# Designing a minibinder against a pacifastin domain-containing protein

Our target was a pacifastin domain-containing protein from *Lobosporangium transversale*.

Target sequence: MKPCVVLCTMLVASLAAAYPDYSYKRCIKAYGTSSFACDDLCNTCACAPDGLVSTDQACPPYDFKKCKKVKGIGAWPCNAGNNMCRCAPRGVKILVL

Starting binder: PSFKEIGRERRLRRYRRQKRMFIRIYILLLDKFAPDLSEEEKREAIRIASKIIEKILKKKYLN

Folding the sequences together gives this model.
């Protein structure tokens, strides 16, 4: 197996292992018990014991102005409370930290 | 269906979505960092990585 293939395999395995799992407690801490705007900016989400529940609309392409209108210009909780995100001109940016 | 069955169905949907995402990421990594692979080498690499991803994600979501 070529070294570059081995490195790619190890990288994706590390990403899969480190990717945050859903926690109802963390979701409630971030969003509360009421509905909130989903990360996709067009659906409505709520925390449920086994995951987010949401409406199921087909969302339009990313729009920076809409993102700021829905989420504001600052940081906001995303990925069911596992991350913090910010609107950026070309997409939602996940804040490292 | 029982509450346990409803919960398992939601966890299964999350598992499938995550699996698709990581396989897509892996293919992008191969195309970028190992562009000279034959189609057969690429298929075998994807097969192996898929099994590793499945094992990791089953442990996280399906217990």
């Amino acid at each position: 197996m070529k070294p570059c293939v081995v490195l790619c395999t190890m990288l994706v395995a590390s990403l899969a292992a480190a990717y945050p799992d859903y926690s109802y407690k963390r979701c409630i801490k971030a969003y509360g018990t009421s509905s909130f705007a989903c990360d996709d900016l067009c659906n409505t989400c709520a925390c449920a014991p086994d995951g987010l529940v949401s409406t199921d609309q087909a969302c339009p392409p990313y729009d920076f102005k809409k993102c700021k209108k829905v989420k504001g210009i600052g940081a906001w909780p995303c990925n069911a409370g596992n991350n913090m995100c910010r609107c950026a001109p070309r997409g939602v940016k996940i804040l490292v930290l | 269906p029982s509450f346990k069955e409803i919960g398992r169905e939601r966890r299964l949907r999350r598992y499938r979505r995550q699996k698709r995402m990581f396989i897509r990421i892996y293919i992008l990594l191969l195309d970028k960092f190992a562009p000279d692979l034959s189609e057969e080498e690429k298929r075998e690499a994807i097969r192996i990585a898929s099994k590793i991803i499945e094992k990791i994600l089953k442990k996280k979501y399906l217990n």

Every structure, and every verdict on binding, was computed rather than measured.

## Along the target's helix

The first candidate gave the binder methionine in place of Gln18, tryptophan in place of Phe33 and histidine in place of Tyr61. The originals had, respectively, rested on target Tyr19, covered Cys8, and grazed Pro20 and Asp21. In the prediction, this variant seemed to bind about as strongly as the starting design, which remained the incumbent. Met18 and Trp33 kept the same partners and His61 only brushed target Asp21, so the changes apparently added little.

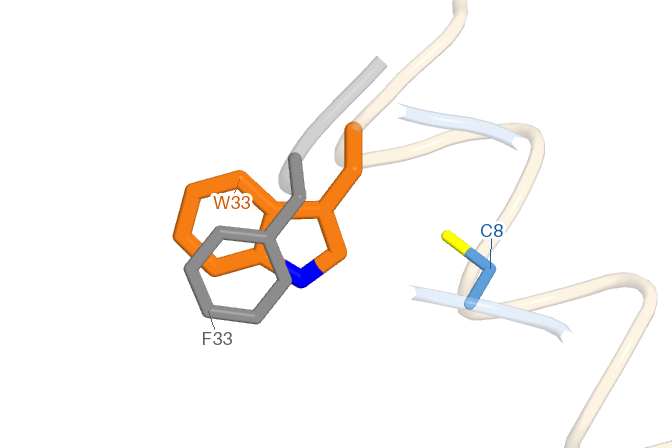
Tryptophan in place of Phe33 beside target Cys8, with the old side chain gray, the new one orange and the target blue. These views use one predicted model apiece and draw its polar contacts as dashes; the text follows the consensus of the predictions, so the two can differ.

Next came phenylalanine in place of Leu29, which lay against target Cys8 and Leu11, and leucine in place of Glu41, which skimmed target Lys2. With both changes, binding was expected to fall far below the incumbent's. No reliable bound arrangement emerged, leaving no contacts to explain why.

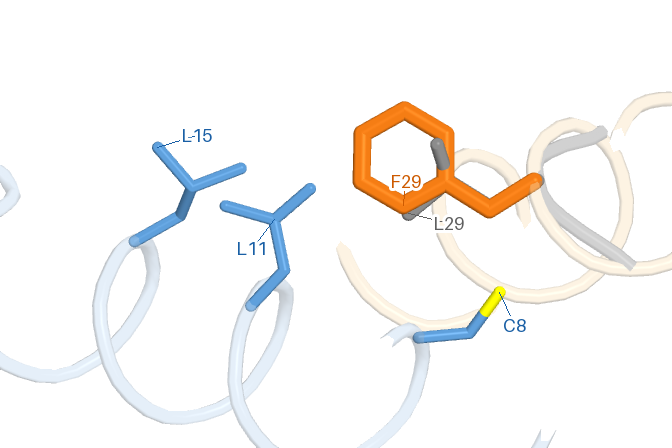
Phenylalanine in place of Leu29, overlaid on the earlier pose near target Cys8, Leu11 and Leu15.

The third candidate had just aspartate in place of Glu41, that marginal neighbour of target Lys2. Our model suggested that recognition was essentially unaffected, and the incumbent stayed. The shorter acid made no lasting contact, so the touch on Lys2 probably mattered little here.

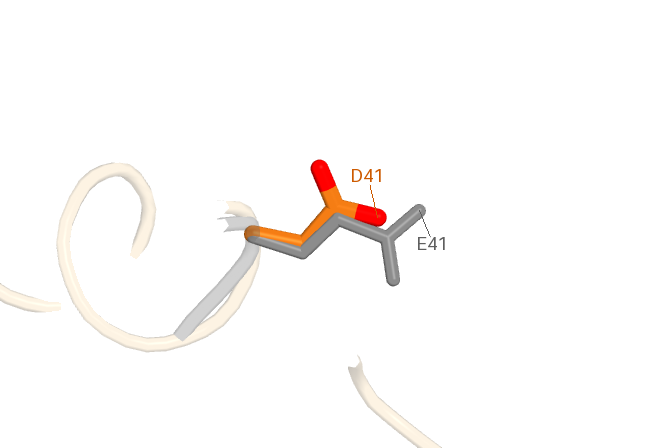
Aspartate in place of Glu41, with the old binder overlaid on the new pose and no target residue close enough to draw.

## Around target Tyr19 and the acidic loops

We then came to lysine in place of Gln18, which sat on target Tyr19, and arginine in place of Tyr61, which scarcely reached target Pro20 and Asp21. This variant was predicted to bind more strongly than the incumbent, and it took over with both changes.

Lys18 added a hydrogen bond to target Tyr19. Arg61 hydrogen-bonded through its backbone to target Asp21 and the backbone of Tyr22, and also bonded to the backbone of target Pro49. Fastening the binder's C-terminal tail may have helped, though neither change was tested alone.

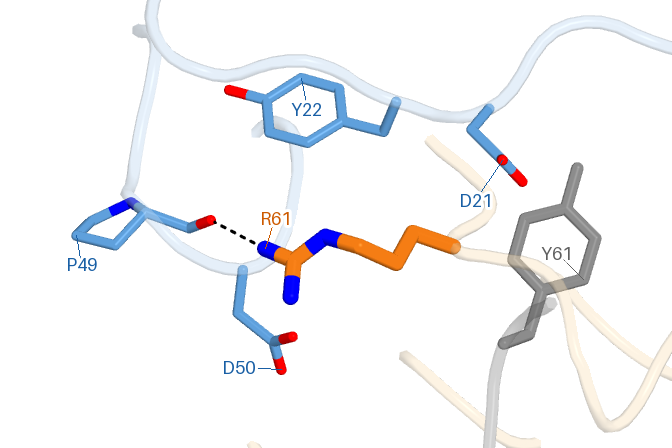
Arginine in place of Tyr61 near target Asp21, Tyr22, Pro49 and Asp50, with the old binder overlaid on the new pose.

Onto that design went lysine in place of Arg13, which grazed target Asp56, and leucine in place of Ile52, which grazed target Thr9 and Ala13. Once these were considered, binding was expected to stay level, and neither was kept. Lys13 formed a salt bridge with Asp56 and Leu52 settled against Ala13, a reminder that extra contacts need not improve a prediction.

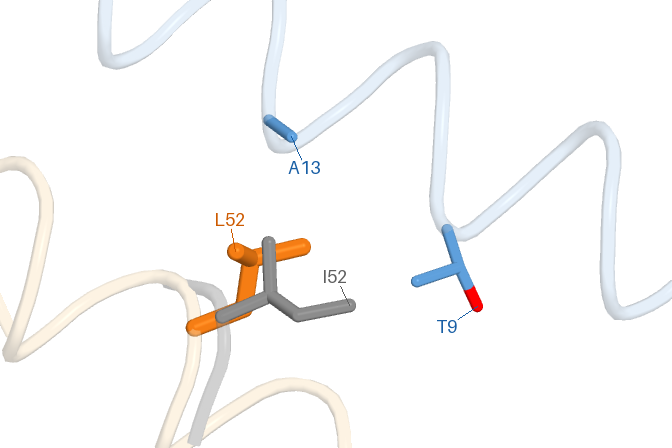
Leucine in place of Ile52, beside target Thr9 and Ala13.

The next candidate combined asparagine in place of Arg13, glutamine in place of Arg14 and glutamate in place of Leu29. On the target, the old residues had respectively brushed Asp56, hydrogen-bonded to the Leu52 backbone, and leaned on Cys8 and Leu11. Our model suggested that the trio hindered recognition.

Neither Asn13 nor Gln14 held a partner, while Glu29 remained against Cys8 and Leu11. Putting a charge on that greasy patch could have been costly, as could removing two arginines near acidic target loops.

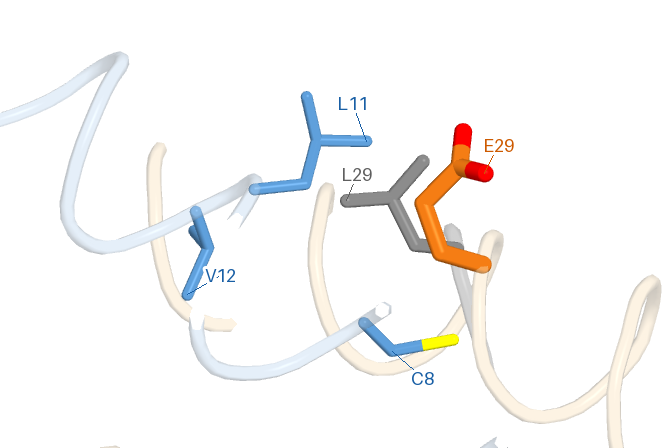
Glutamate in place of Leu29, beside target Cys8, Leu11 and Val12.

Then we had histidine in place of Lys4, a residue with no regular partner on the target. Modelled binding seemed about as strong as the incumbent's, so lysine stayed. Histidine found no partner either, as one might expect outside the interface.

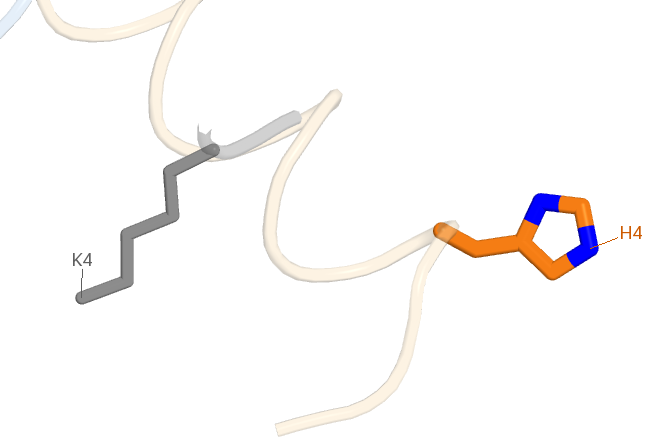
Histidine in place of Lys4, with the old binder overlaid on the new pose and no target residue within drawing range.

## The binder's helical face and tail

The eighth candidate carried isoleucine in place of Tyr26, glutamine in place of Glu41 and isoleucine in place of Asn63. Tyr26 had covered target Cys8, Thr9 and Val12, hydrogen-bonding to Thr9. Glu41 had skimmed target Lys2, and Asn63 had touched target Tyr22 and Ala80 while hydrogen-bonding to Asn79.

With all three, binding was expected to decrease sharply, and the binder could not be placed with confidence. Losing the tyrosine's broad ring and hydroxyl was a plausible cause, but not one we could separate from the others.

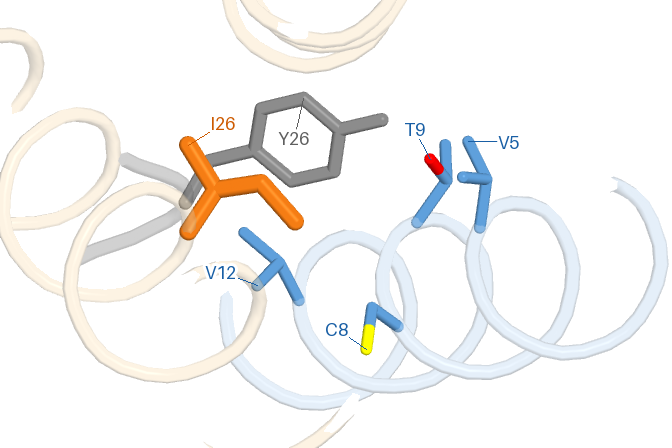
Isoleucine in place of Tyr26, with target Val5, Cys8, Thr9 and Val12.

Next was glutamate in place of Lys60. The lysine had lain against target Ala17 and Tyr19, hydrogen-bonded to their backbones, and formed a salt bridge with target Asp21. Our model suggested that this change hindered recognition.

Glu60 set a negative charge beside Asp21, and neighbouring Arg61 lost its backbone hydrogen bonds to target Asp21 and Tyr22. Repulsion had probably replaced attraction and loosened the tail.

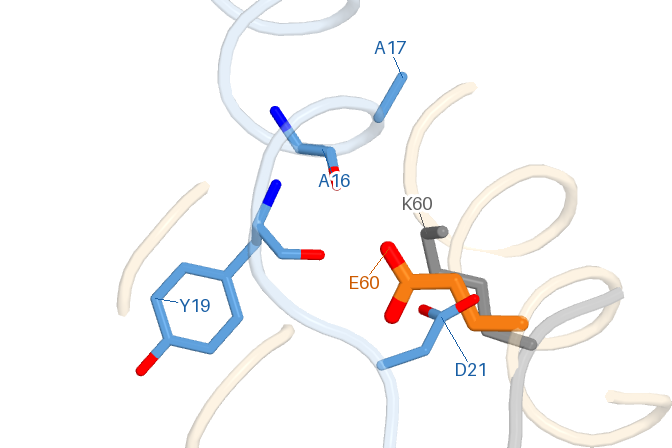
Glutamate in place of Lys60, with target Ala16, Ala17, Tyr19 and Asp21.

Another candidate brought glycine in place of Ile25, valine in place of Asp36 and tyrosine in place of Ile56. Ile25 had lightly touched target Val12 and Leu15, Asp36 had grazed target Lys2, and Ile56 had nestled against target Ala13, Ala16 and Ala17. The variant seemed, by computation, to bind far less strongly than the incumbent, with no dependable pose. Glycine might have destabilised the binder's first helix, or tyrosine crowded the alanines, but both were guesses.

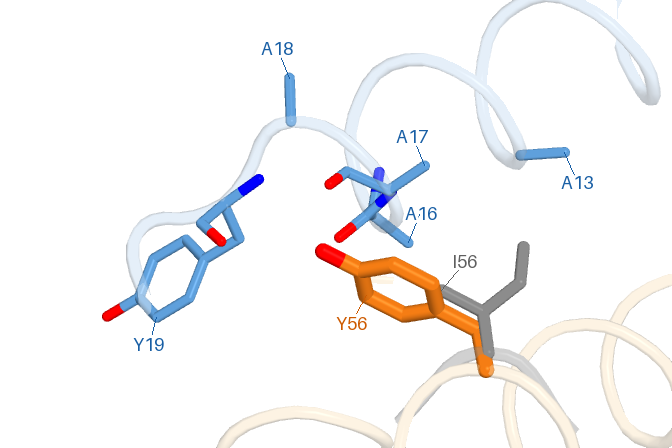
Tyrosine in place of Ile56, overlaid on the earlier pose near target Ala13, Ala16, Ala17 and Tyr19.

Then came glutamate in place of Lys4, glutamine in place of Lys18 and phenylalanine in place of Leu62. Lys4 had no steady partner, while the other two rested on target Tyr19, Lys18 with a hydrogen bond. Once these were considered, binding was expected to increase, and all three passed into the new incumbent.

Glu4 stayed out of contact, while the restored Gln18 and Phe62 both lay against Tyr19. Elsewhere, binder Arg10 gained a salt bridge to target Asp56, and binder Arg11 and Asn63 engaged target Leu52. Pairing two aromatic rings may have helped, though the credit could not be assigned. The Lys18 hydrogen bond was evidently dispensable.

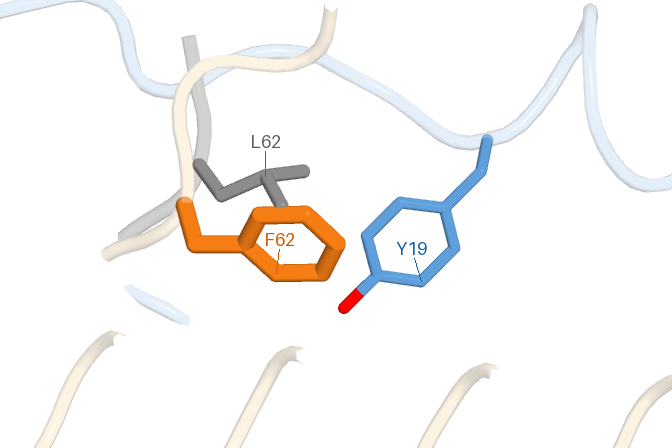
Phenylalanine in place of Leu62, beside target Tyr19.

The following candidate had tryptophan in place of Glu41 and isoleucine in place of Leu57, residues that only just reached target Lys2 and Ala16, respectively. Our model suggested that the pair greatly hindered recognition. Neither newcomer kept a steady contact, and binder Arg61 lost its backbone bonds to target Asp21 and Tyr22. Perhaps altering the binder's second helix shifted the tail beyond it.

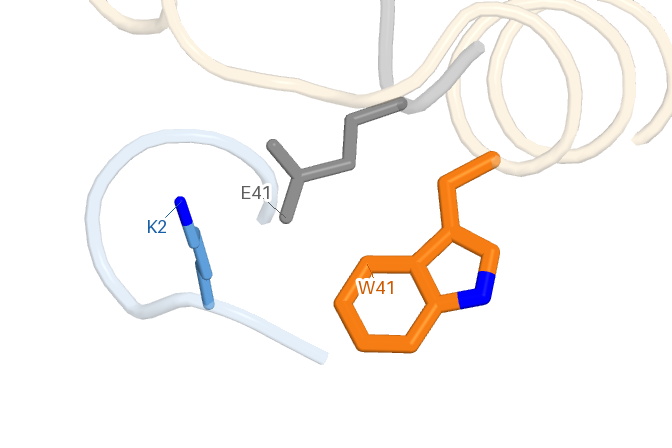
Tryptophan in place of Glu41, with target Lys2.

That brought us to serine in place of Phe22, whose ring had spread across target Val12, Leu15, Ala16 and Tyr19. In the prediction, this variant seemed to bind more strongly, and it became the incumbent.

Ser22 merely brushed Val12 and Ala16. Binder Lys60 regained its salt bridge with target Asp21 but stopped resting on Ala17, and binder Asn63 lost its hydrogen bond to target Asn79. Removing the ring may have let the partners settle differently, but the contacts did not clearly explain the gain.

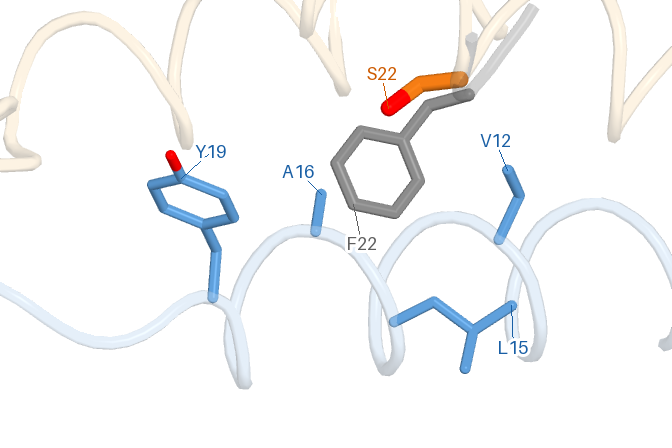
Serine in place of Phe22, with target Val12, Leu15, Ala16 and Tyr19.

## From target Pro49 to Asp56

We moved on to methionine in place of Leu37, tyrosine in place of Arg61 and leucine in place of Phe62. Leu37 had touched target Lys2 and Val5, and Phe62 target Tyr19. Arg61 had held target Asp21, Tyr22 and Pro49, by now with a salt bridge to Asp50 too. With these changes, binding was expected to drop steeply. No trustworthy pose emerged, so the loss of arginine's charge between two aspartates was only a possible explanation.

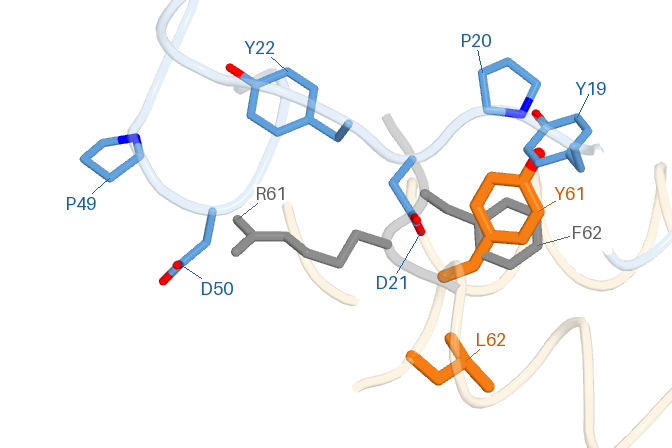
Tyrosine in place of Arg61 and leucine in place of Phe62, overlaid on the earlier pose near target Tyr19, Asp21, Tyr22 and Asp50.

Next were phenylalanine in place of Arg11, glutamate in place of Lys60 and valine in place of Phe62. Arg11 had met target Gly51 and the Leu52 backbone, Lys60 had engaged target Ala17, Tyr19 and Asp21, and Phe62 had leaned on that same tyrosine. Our model suggested that recognition suffered badly, and it offered no convincing complex. Glu60 had already been unfavourable alone, so it likely contributed.

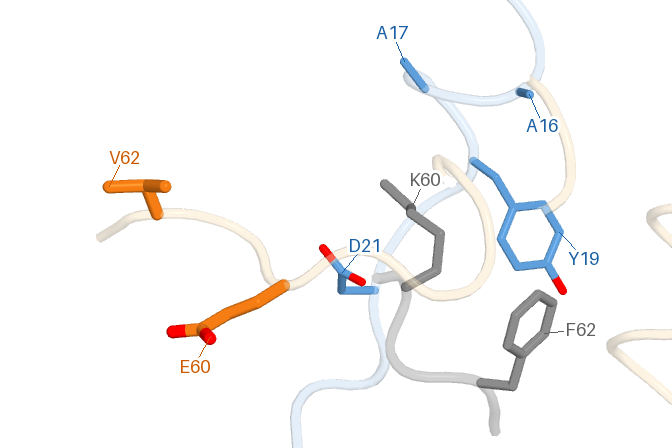
Glutamate in place of Lys60 and valine in place of Phe62, overlaid on the earlier pose near target Ala16, Ala17, Tyr19 and Asp21.

Another pairing put threonine in place of Gly7, which grazed target Leu52 and Val53, and aspartate in place of Glu41, which grazed target Lys2. This variant was predicted to bind much less strongly than the incumbent.

Thr7 kept the same faint touches and Asp41 held none, while binder Arg11 traded target Gly51 and Leu52 for the Asp50 backbone. Since Asp41 had been neutral in an earlier design, suspicion fell on threonine's added bulk, without proof.

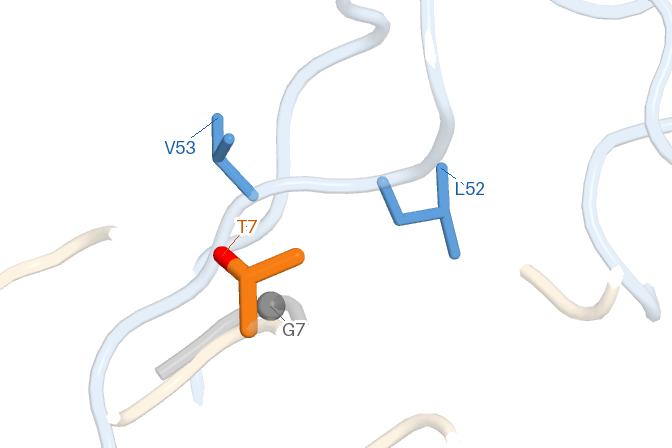
Threonine in place of Gly7, beside target Leu52 and Val53.

Then came glutamine in place of Arg10, isoleucine in place of Leu30 and tyrosine in place of Phe33. Arg10 had formed salt bridges with target Asp40 and Asp56 and a hydrogen bond with Ser54. Leu30 had covered target Val5 and Cys8, the latter shared with Phe33. Once these were considered, binding was expected to decrease greatly.

Ile30 and Tyr33 kept their predecessors' partners. Gln10 touched target Val53 and bonded to the Ser54 backbone, but a neutral amide could not replace the salt bridges, which was plausibly part of the cost.

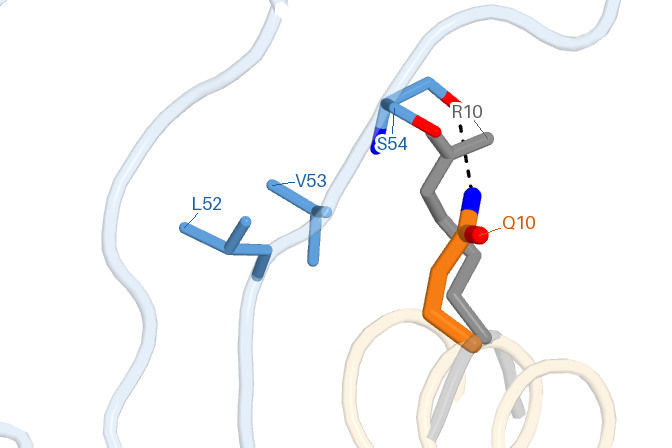
Glutamine in place of Arg10 near target Leu52, Val53 and Ser54, with the old binder overlaid on the new pose.

We also saw lysine in place of Arg13 and methionine in place of both Leu57 and Arg61. In this incumbent, Arg13 formed a salt bridge with target Asp56, Leu57 rested on target Ala16, and Arg61 linked target Asp21 and Tyr22 with Pro49 and Asp50. Our model suggested that the combination severely hindered recognition. Without a reliable pose the cause stayed open, although Arg61's charge had again been removed.

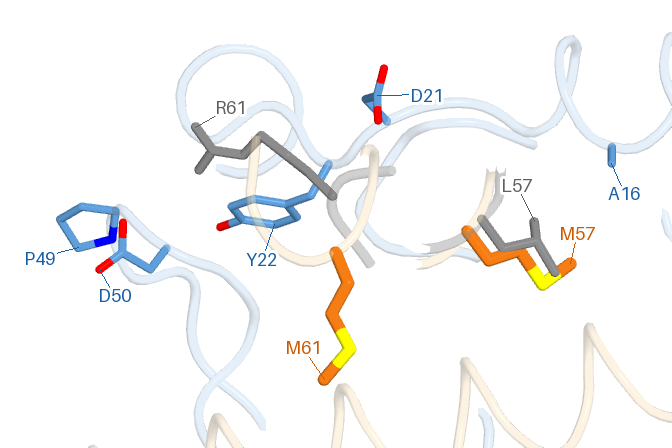
Methionine in place of Arg61 and of Leu57, overlaid on the earlier pose near target Ala16, Asp21, Tyr22, Pro49 and Asp50.

## The whole interface

The best design overall was the incumbent that gained Ser22, and it was predicted to bind far better than the start. It carried glutamate in place of Lys4, serine in place of Phe22, arginine in place of Tyr61 and phenylalanine in place of Leu62.

Final binder: PSFEEIGRERRLRRYRRQKRMSIRIYILLLDKFAPDLSEEEKREAIRIASKIIEKILKKKRFN

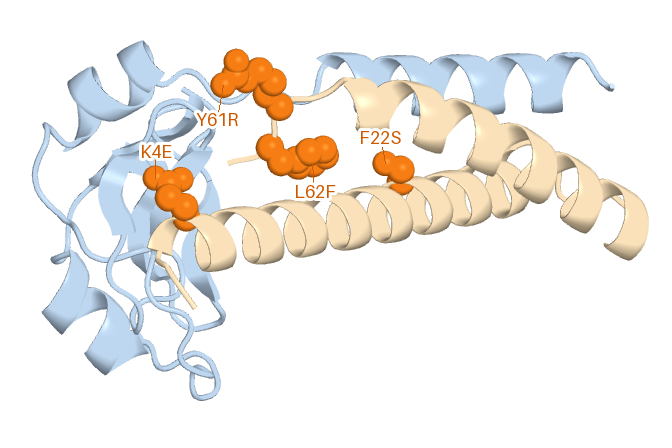
The final complex, with the target pale blue, the binder pale orange and side chains that differ from the start as orange spheres.

So what did this target want? Along its helix, the predictions favored a largely hydrophobic binder face: Tyr26, with its hydrogen bond to target Thr9, plus Leu29, Leu30, Phe33, Leu37, Ile53, Ile56 and Leu57. None of these was tested alone. At binder position 22, small serine was preferred to phenylalanine despite touching less.

Toward the target's acidic loops, the predictions favored positive side chains: Arg10 facing target Asp40 and Asp56, Lys60 facing Asp21, and Arg61 facing Asp50. Binder Arg11 and Asn63 held the target's Leu52 backbone, while binder Gln18 and aromatic Phe62 lay against target Tyr19.

The clearest thing to avoid was an acid at binder position 60. More tentatively, because the changes came in groups, the predictions argued against neutralising Arg10 or Arg61, charging position 29, and adding bulk at positions 7 or 56.